Reshaping a nanobody against a Bradyrhizobium DUF6894 protein

The target was a DUF6894 family protein from Bradyrhizobium sp. CCGB12.

Target sequence: MARHERIRVPLDSREMAMPEPPAPLPVFPGMTFFHFDLYDGNEDHTDEDGNDLPDVPAARRLAIEALGQMIIDAGVKDQHGLKAVTVRDARGEVLRVSANIIVSTP

Starting nanobody, numbered sequentially along the chain: EVQLVESGGGLVQAGESLRLSCAASGSIYIIQEMGWYRQPPGKQREGVAAIYDDGGTDYAESVKGRFAISKANAKNTVYLQMNSLRPEDTAVYYCKVKDLVRPYWGQGTQVTVSS

All structures were predicted, and every outcome reflects a computed assessment of the interface rather than a measurement.

The first step, I30->L/P103->H, left computed binding about where it was. It rearranged a hydrophobic side chain in CDR1, the nanobody's first binding loop, and removed a rigid proline from CDR3, the third. Neither design could be placed reliably on the target, so the starting sequence remained the parent, meaning the best design so far.

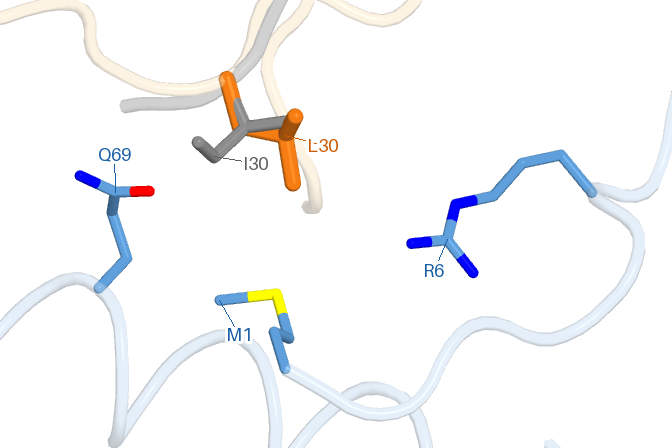
I30->L with target M1, R6 and Q69, the old binder overlaid on the new pose; the old side chain is gray, the new one orange and target residues blue. Dashes in these pictures mark polar contacts in a single prediction; some don't hold up in repeat predictions, and the text doesn't count them.

Next came V101->E in CDR3, which was disfavored by the calculation. A small hydrophobic side chain had become a negatively charged one. Repulsion from acidic target residues was a possible cause, but the binding geometry was too uncertain to say, and valine stayed.

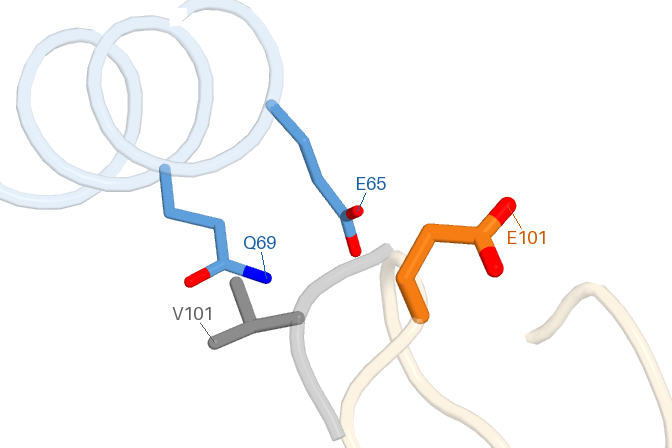
V101->E with target E65 and Q69, the old binder overlaid on the new pose.

With Y29->H/A50->F, the prediction was essentially unchanged. CDR1 received a smaller, more polar ring, and CDR2 a bulky ring in place of a methyl group. The nanobody still had no well-defined position on the target, and neither replacement was kept.

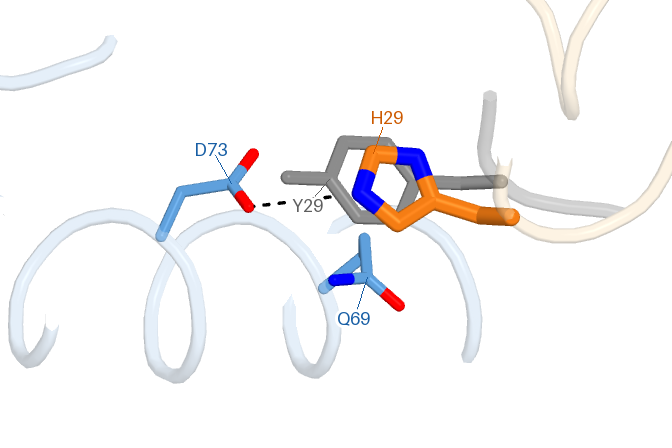
Y29->H with target Q69 and D73, the old binder superimposed on the new pose.

The pair E33->D/V101->W came out behind in the prediction. It shortened an acidic side chain in CDR1 and put the largest aromatic one into CDR3. Without trustworthy contacts, the loss could not be assigned to either, and both were dropped.

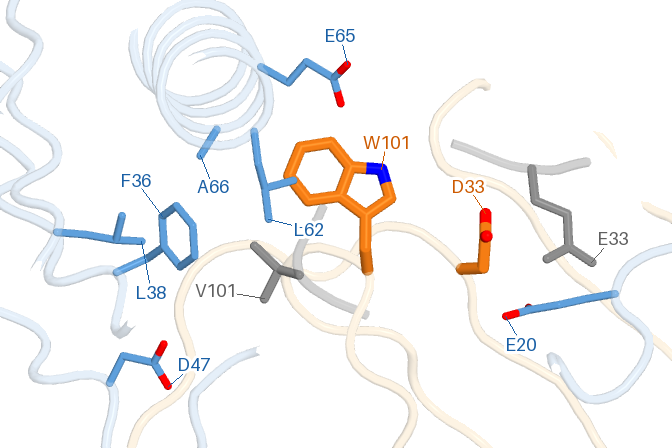
E33->D/V101->W with target residues including F36, L38, D47 and L62.

In CDR2, Y52->H/D54->S made no appreciable difference to computed binding. Shrinking the ring and removing a negative charge left the docking as uncertain as before, and the parent stood.

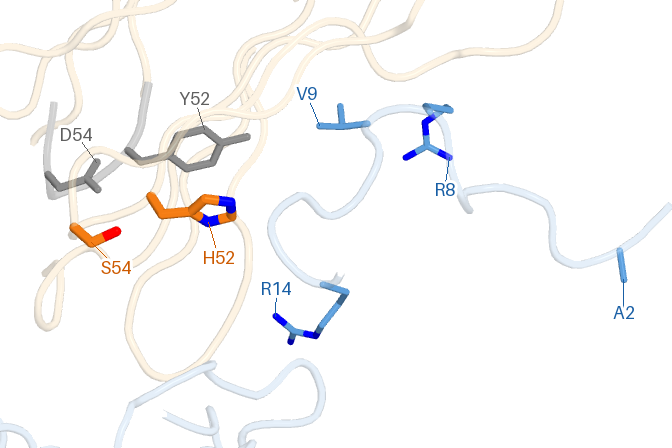
Y52->H/D54->S with target A2, R8, V9 and R14.

The step S27->N/V101->I finished about level with the parent in the calculation. Here, though, contacts could be read. Binder I101 rested against target F36, L38 and D47, while N27 in CDR1 found no consistent partner. The target's phenylalanine and leucine were natural company for an isoleucine, but plausible packing did not amount to a gain, and the pair was set aside.

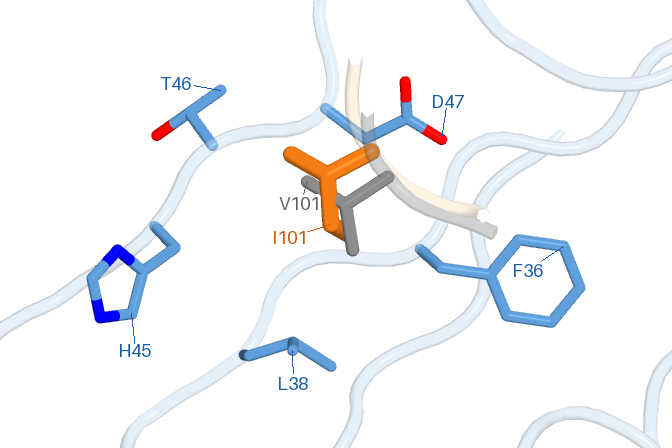
V101->I with target F36, L38, H45, T46 and D47.

On its own, A50->G was neutral in the prediction. It took a methyl group from CDR2 and allowed the backbone more freedom, without settling where the nanobody sat. Alanine was retained.

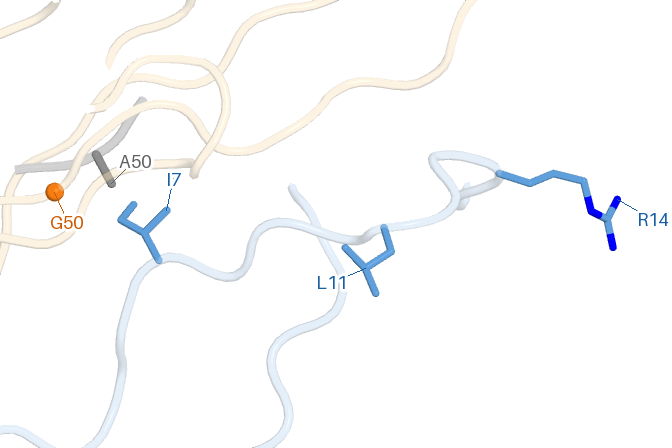
A50->G with target I7, L11 and R14.

After D54->Y/K98->Y, computed binding went down. An acid in CDR2 and a base in CDR3 had both become large, uncharged aromatics. There were no dependable contacts to explain the result, and the parent kept both charges.

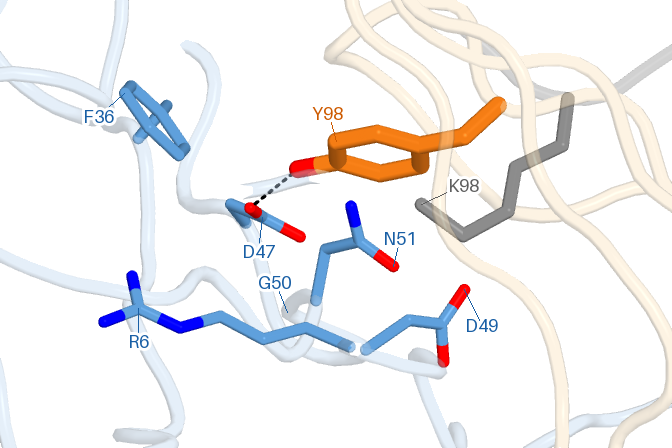
K98->Y with target residues including D47, D49, G50 and N51.

The neighboring replacements S27->V/I28->F made the nanobody less likely to bind, by the model. This stretch of CDR1 lost a hydroxyl and gained hydrophobic bulk. With the placement unresolved before and after, the cause stayed unclear, and the pair was discarded.

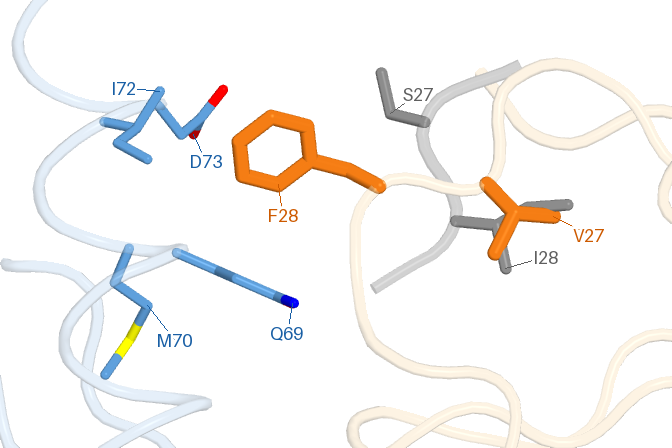
S27->V/I28->F with target Q69, M70, I72 and D73, the old binder overlaid on the new pose.

Then came Q32->R in CDR1, and the modelled interface improved. The glutamine version had lacked a reliable placement, whereas binder R32 formed a hydrogen bond to N51, on a strand of the target. Arginine reaches farther than glutamine and offers several hydrogen-bond donors, which may have helped fix the loop against that strand. This design became the parent.

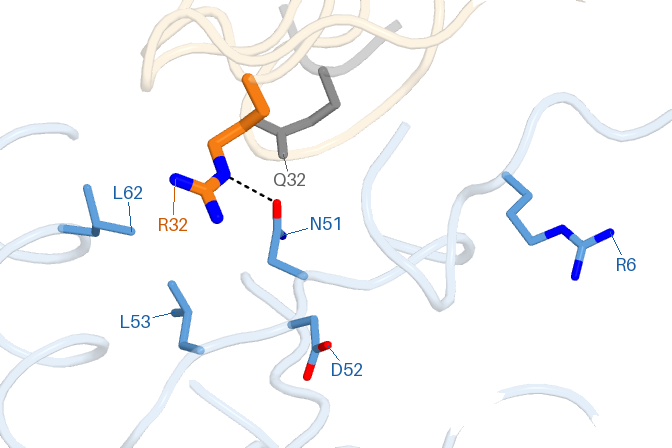
Q32->R with target R6, N51, D52, L53 and L62.

On that background, L100->V in CDR3 came out behind in the prediction. Binder L100 had leaned on target F36 while its backbone hydrogen-bonded to target N51. With valine, the model could no longer position the nanobody with confidence. Valine is one carbon shorter and branches close to the backbone, so it probably reached the aromatic ring less well. Leucine stayed.

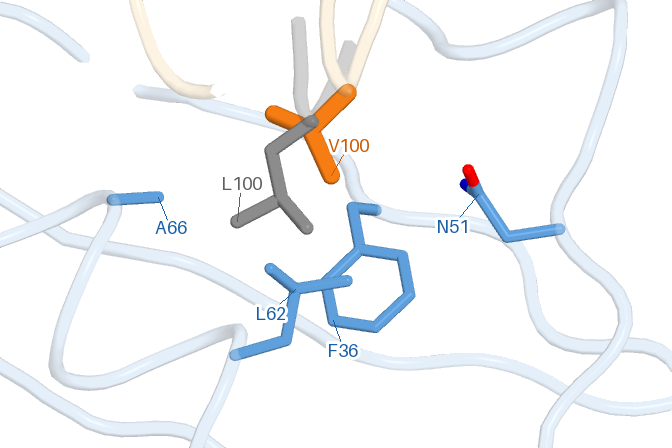
L100->V with target F36, N51, L62 and A66.

The calculation disfavored T57->I/L100->A. Binder position 57, in CDR2, had no lasting contact in either form. At binder position 100, alanine lay against E65 and A66 on the target's helix, having given up leucine's contacts with F36 and N51, and the whole nanobody moved.

In the new arrangement, binder Y29 met target I72, binder R32 formed a salt bridge with target E65, and binder V101 took over the contact with target F36. However, binder S27 lost its hydrogen bonds to target D73 and K77, and Y29 left target L38. The short side chain at 100 seemed the likelier cause, given the valine result, although the two replacements were not separated. Neither was kept, even with a new salt bridge on offer.

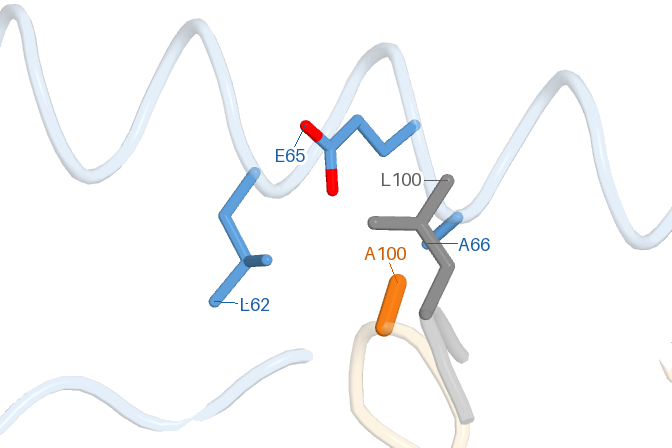
L100->A with target L62, E65 and A66, the old binder superimposed on the new pose.

With G56->S/V101->G, computed binding went up. Binder V101 had sat against target L38, H45 and D47. Glycine surrendered that packing and engaged the target's loop through its main chain, making hydrogen bonds to D47 and to the backbone of D49. In CDR2, S56 only grazed target H4, where glycine had made no regular contact.

The nanobody shifted as well. Binder L100 gained packing against target L38 and L62, and binder Y29 against target D73, while the backbone hydrogen bonds from binder I30 to target Q69 and from binder L100 to target N51 disappeared. Glycine's small size and flexibility may have let CDR3 settle closer, but its contribution was not isolated from the serine's. Both went into the new parent.

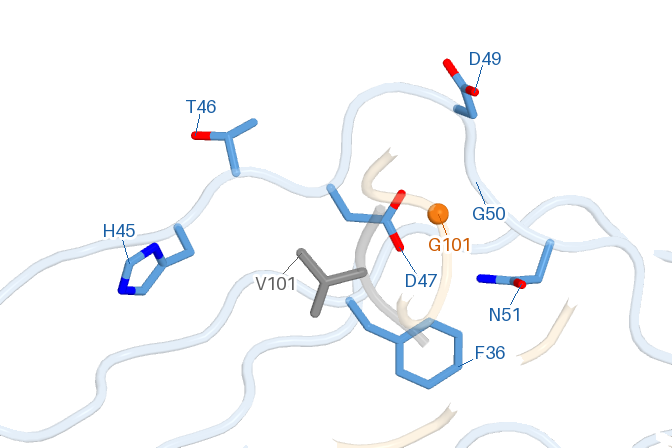
V101->G with target residues including F36, H45, D47 and D49.

Back in CDR2, Y52->M/S56->Q left the design about as likely to bind, by the model. Binder Y52 had brushed target H4, R6 and R8, and binder S56 had brushed H4. The pose changed, and neither new side chain held a contact, suggesting that those glancing encounters near the target's N-terminus contributed little. The parent was unchanged.

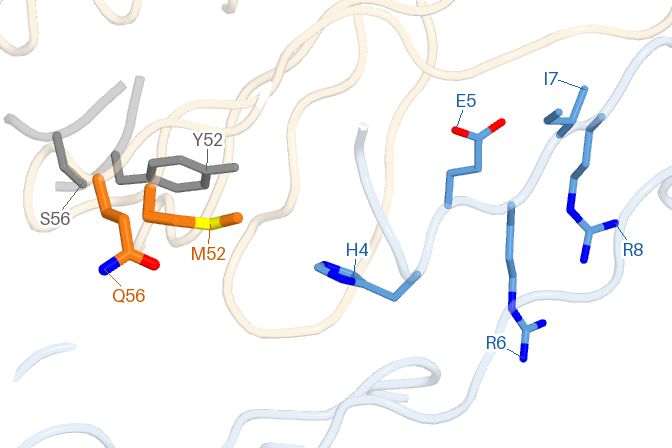
Y52->M/S56->Q with target H4, E5, R6, I7 and R8.

The single replacement R32->N made the modelled interface deteriorate sharply. Binder R32 had been hydrogen-bonded to target N51, and with asparagine the nanobody no longer had a dependable pose. Asparagine can form hydrogen bonds too, but like the original glutamine it is shorter than arginine and uncharged. Reach, charge or both therefore appeared to matter, and arginine remained.

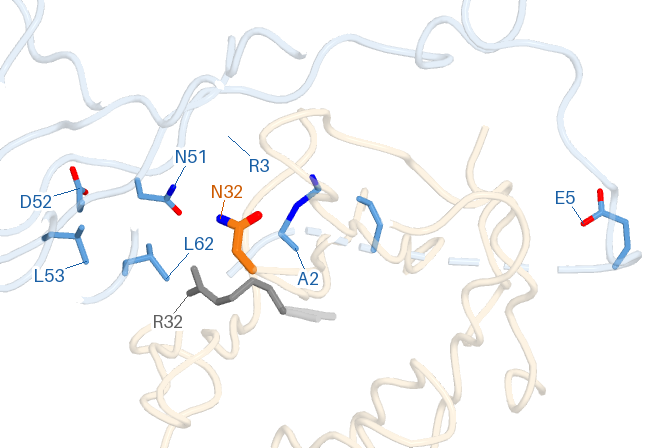
R32->N with target residues including N51, D52, L53 and L62.

The CDR3 pair L100->I/P103->S came out ahead in the prediction. Binder L100 had touched target F36, L38 and L62; isoleucine kept F36 and L62 and exchanged L38 for A66. Unlike valine or alanine, it preserved leucine's hydrophobic volume, which presumably suited a site spanning the target's strand and helix. Binder P103 had simply rested against target D49, whereas serine, with its hydroxyl and a free backbone NH, formed a hydrogen bond to it.

As the pose adjusted, binder K96 gained a salt bridge to the same D49, binder K98 a hydrogen bond to the backbone of target G50, and binder I30 a contact with target L62. In exchange, binder G101 lost its hydrogen bonds to target D47 and D49, and binder Y29 lost one to target D73. Neither replacement could be credited alone, and both were carried forward.

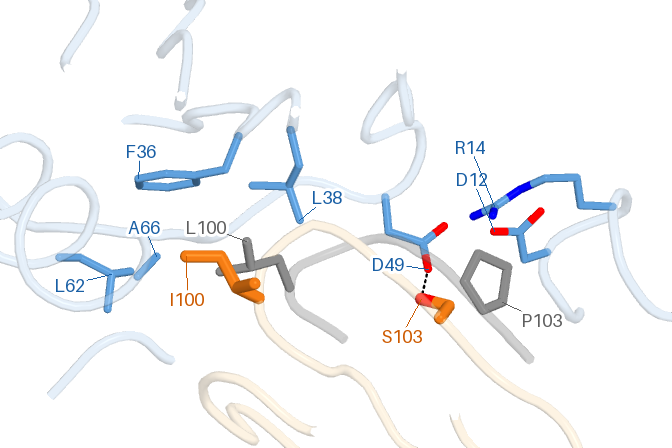
L100->I/P103->S with target residues including F36, L38, D49, L62 and A66.

After Y29->A in CDR1, computed binding went down steeply. The binder's tyrosine had spread across target L38, Q69, M70 and D73, while alanine scarcely reached Q69. The nanobody moved, separating binder I30 from target L62 and A66 and breaking the hydrogen bond between binder S27 and target K77. A new salt bridge from binder K98 to target D47 did not compensate. The ring apparently supplied a broad packing surface and also held its neighbors against the helix, and the parent kept it.

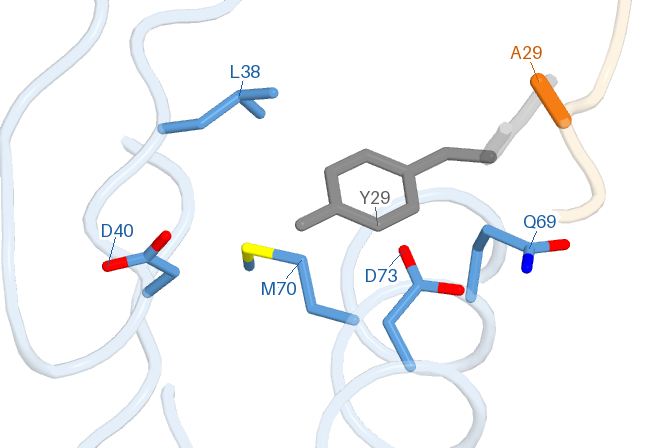
Y29->A with target L38, D40, Q69, M70 and D73.

The step I28->L/Y29->F was disfavored by the calculation. Binder position 28 made no persistent contact either way, and F29 lay against the same target residues as tyrosine had: L38, Q69, M70 and D73. The pose shifted, but the contacts did not explain the loss. The missing hydroxyl or an effect of leucine on the loop's shape could have been responsible, and neither replacement was adopted.

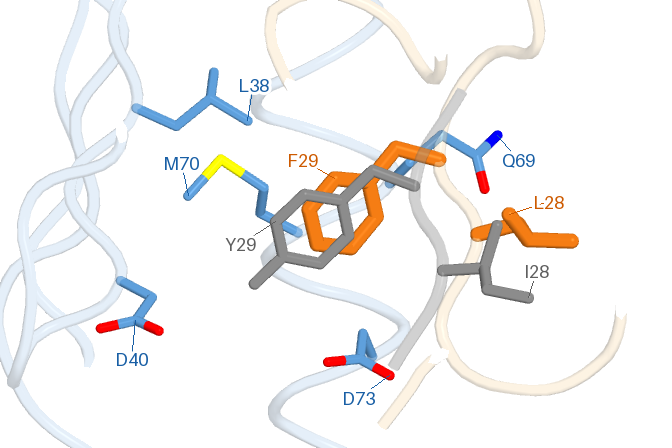
I28->L/Y29->F with target L38, D40, Q69, M70 and D73.

The best design overall therefore carried Q32->R/G56->S/L100->I/V101->G/P103->S. It came out far ahead of the starting nanobody in the prediction, with a confidently modelled interface.

Final sequence: EVQLVESGGGLVQAGESLRLSCAASGSIYIIREMGWYRQPPGKQREGVAAIYDDGSTDYAESVKGRFAISKANAKNTVYLQMNSLRPEDTAVYYCKVKDIGRSYWGQGTQVTVSS

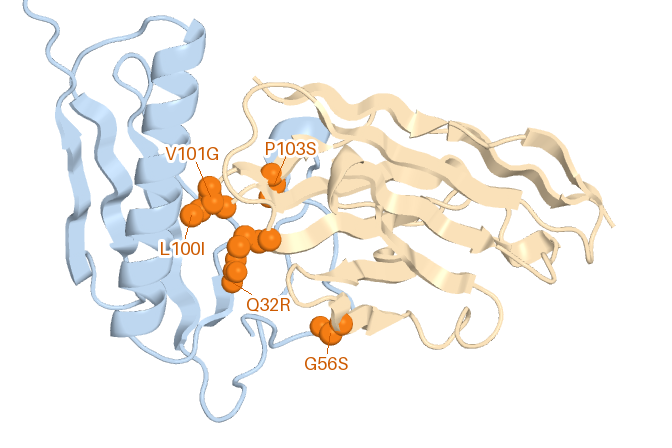
The whole final complex, with the target pale blue, the binder pale orange and the side chains that differ from the start as orange spheres.

So what did this target want from a binder? The predictions favored CDR1 and CDR3 working together over a hydrophobic patch formed by the target's strand and helix. Binder position 29 was best served by tyrosine, lying across target L38, Q69, M70 and D73. Binder position 100 called for a hydrophobic side chain the size of leucine or isoleucine, reaching target F36 and L62. Binder position 32 favored a long, positively charged arginine, which in the final model hydrogen-bonded to target N51 and lay against L62. Binder I30 added packing on target L62, E65 and A66, and binder R102 on target L38 and H45, though neither was varied alone.

Around that patch, the favored design matched polar groups to polar partners. Binder S27 hydrogen-bonded to target D73 and K77, binder K96 and S103 engaged target D49, and binder K98 reached the backbone of target G50. Glycine at binder position 101 and serine at 103 each belonged to a favored pair, so their separate value remained uncertain. CDR2 appeared to contribute little directly.

The predictions argued most strongly against cutting binder Y29 down to alanine or R32 to asparagine. They also disfavored shrinking position 100 and, in the starting design, placing glutamate at 101, a position that later models put beside the target's acidic D47 and D49.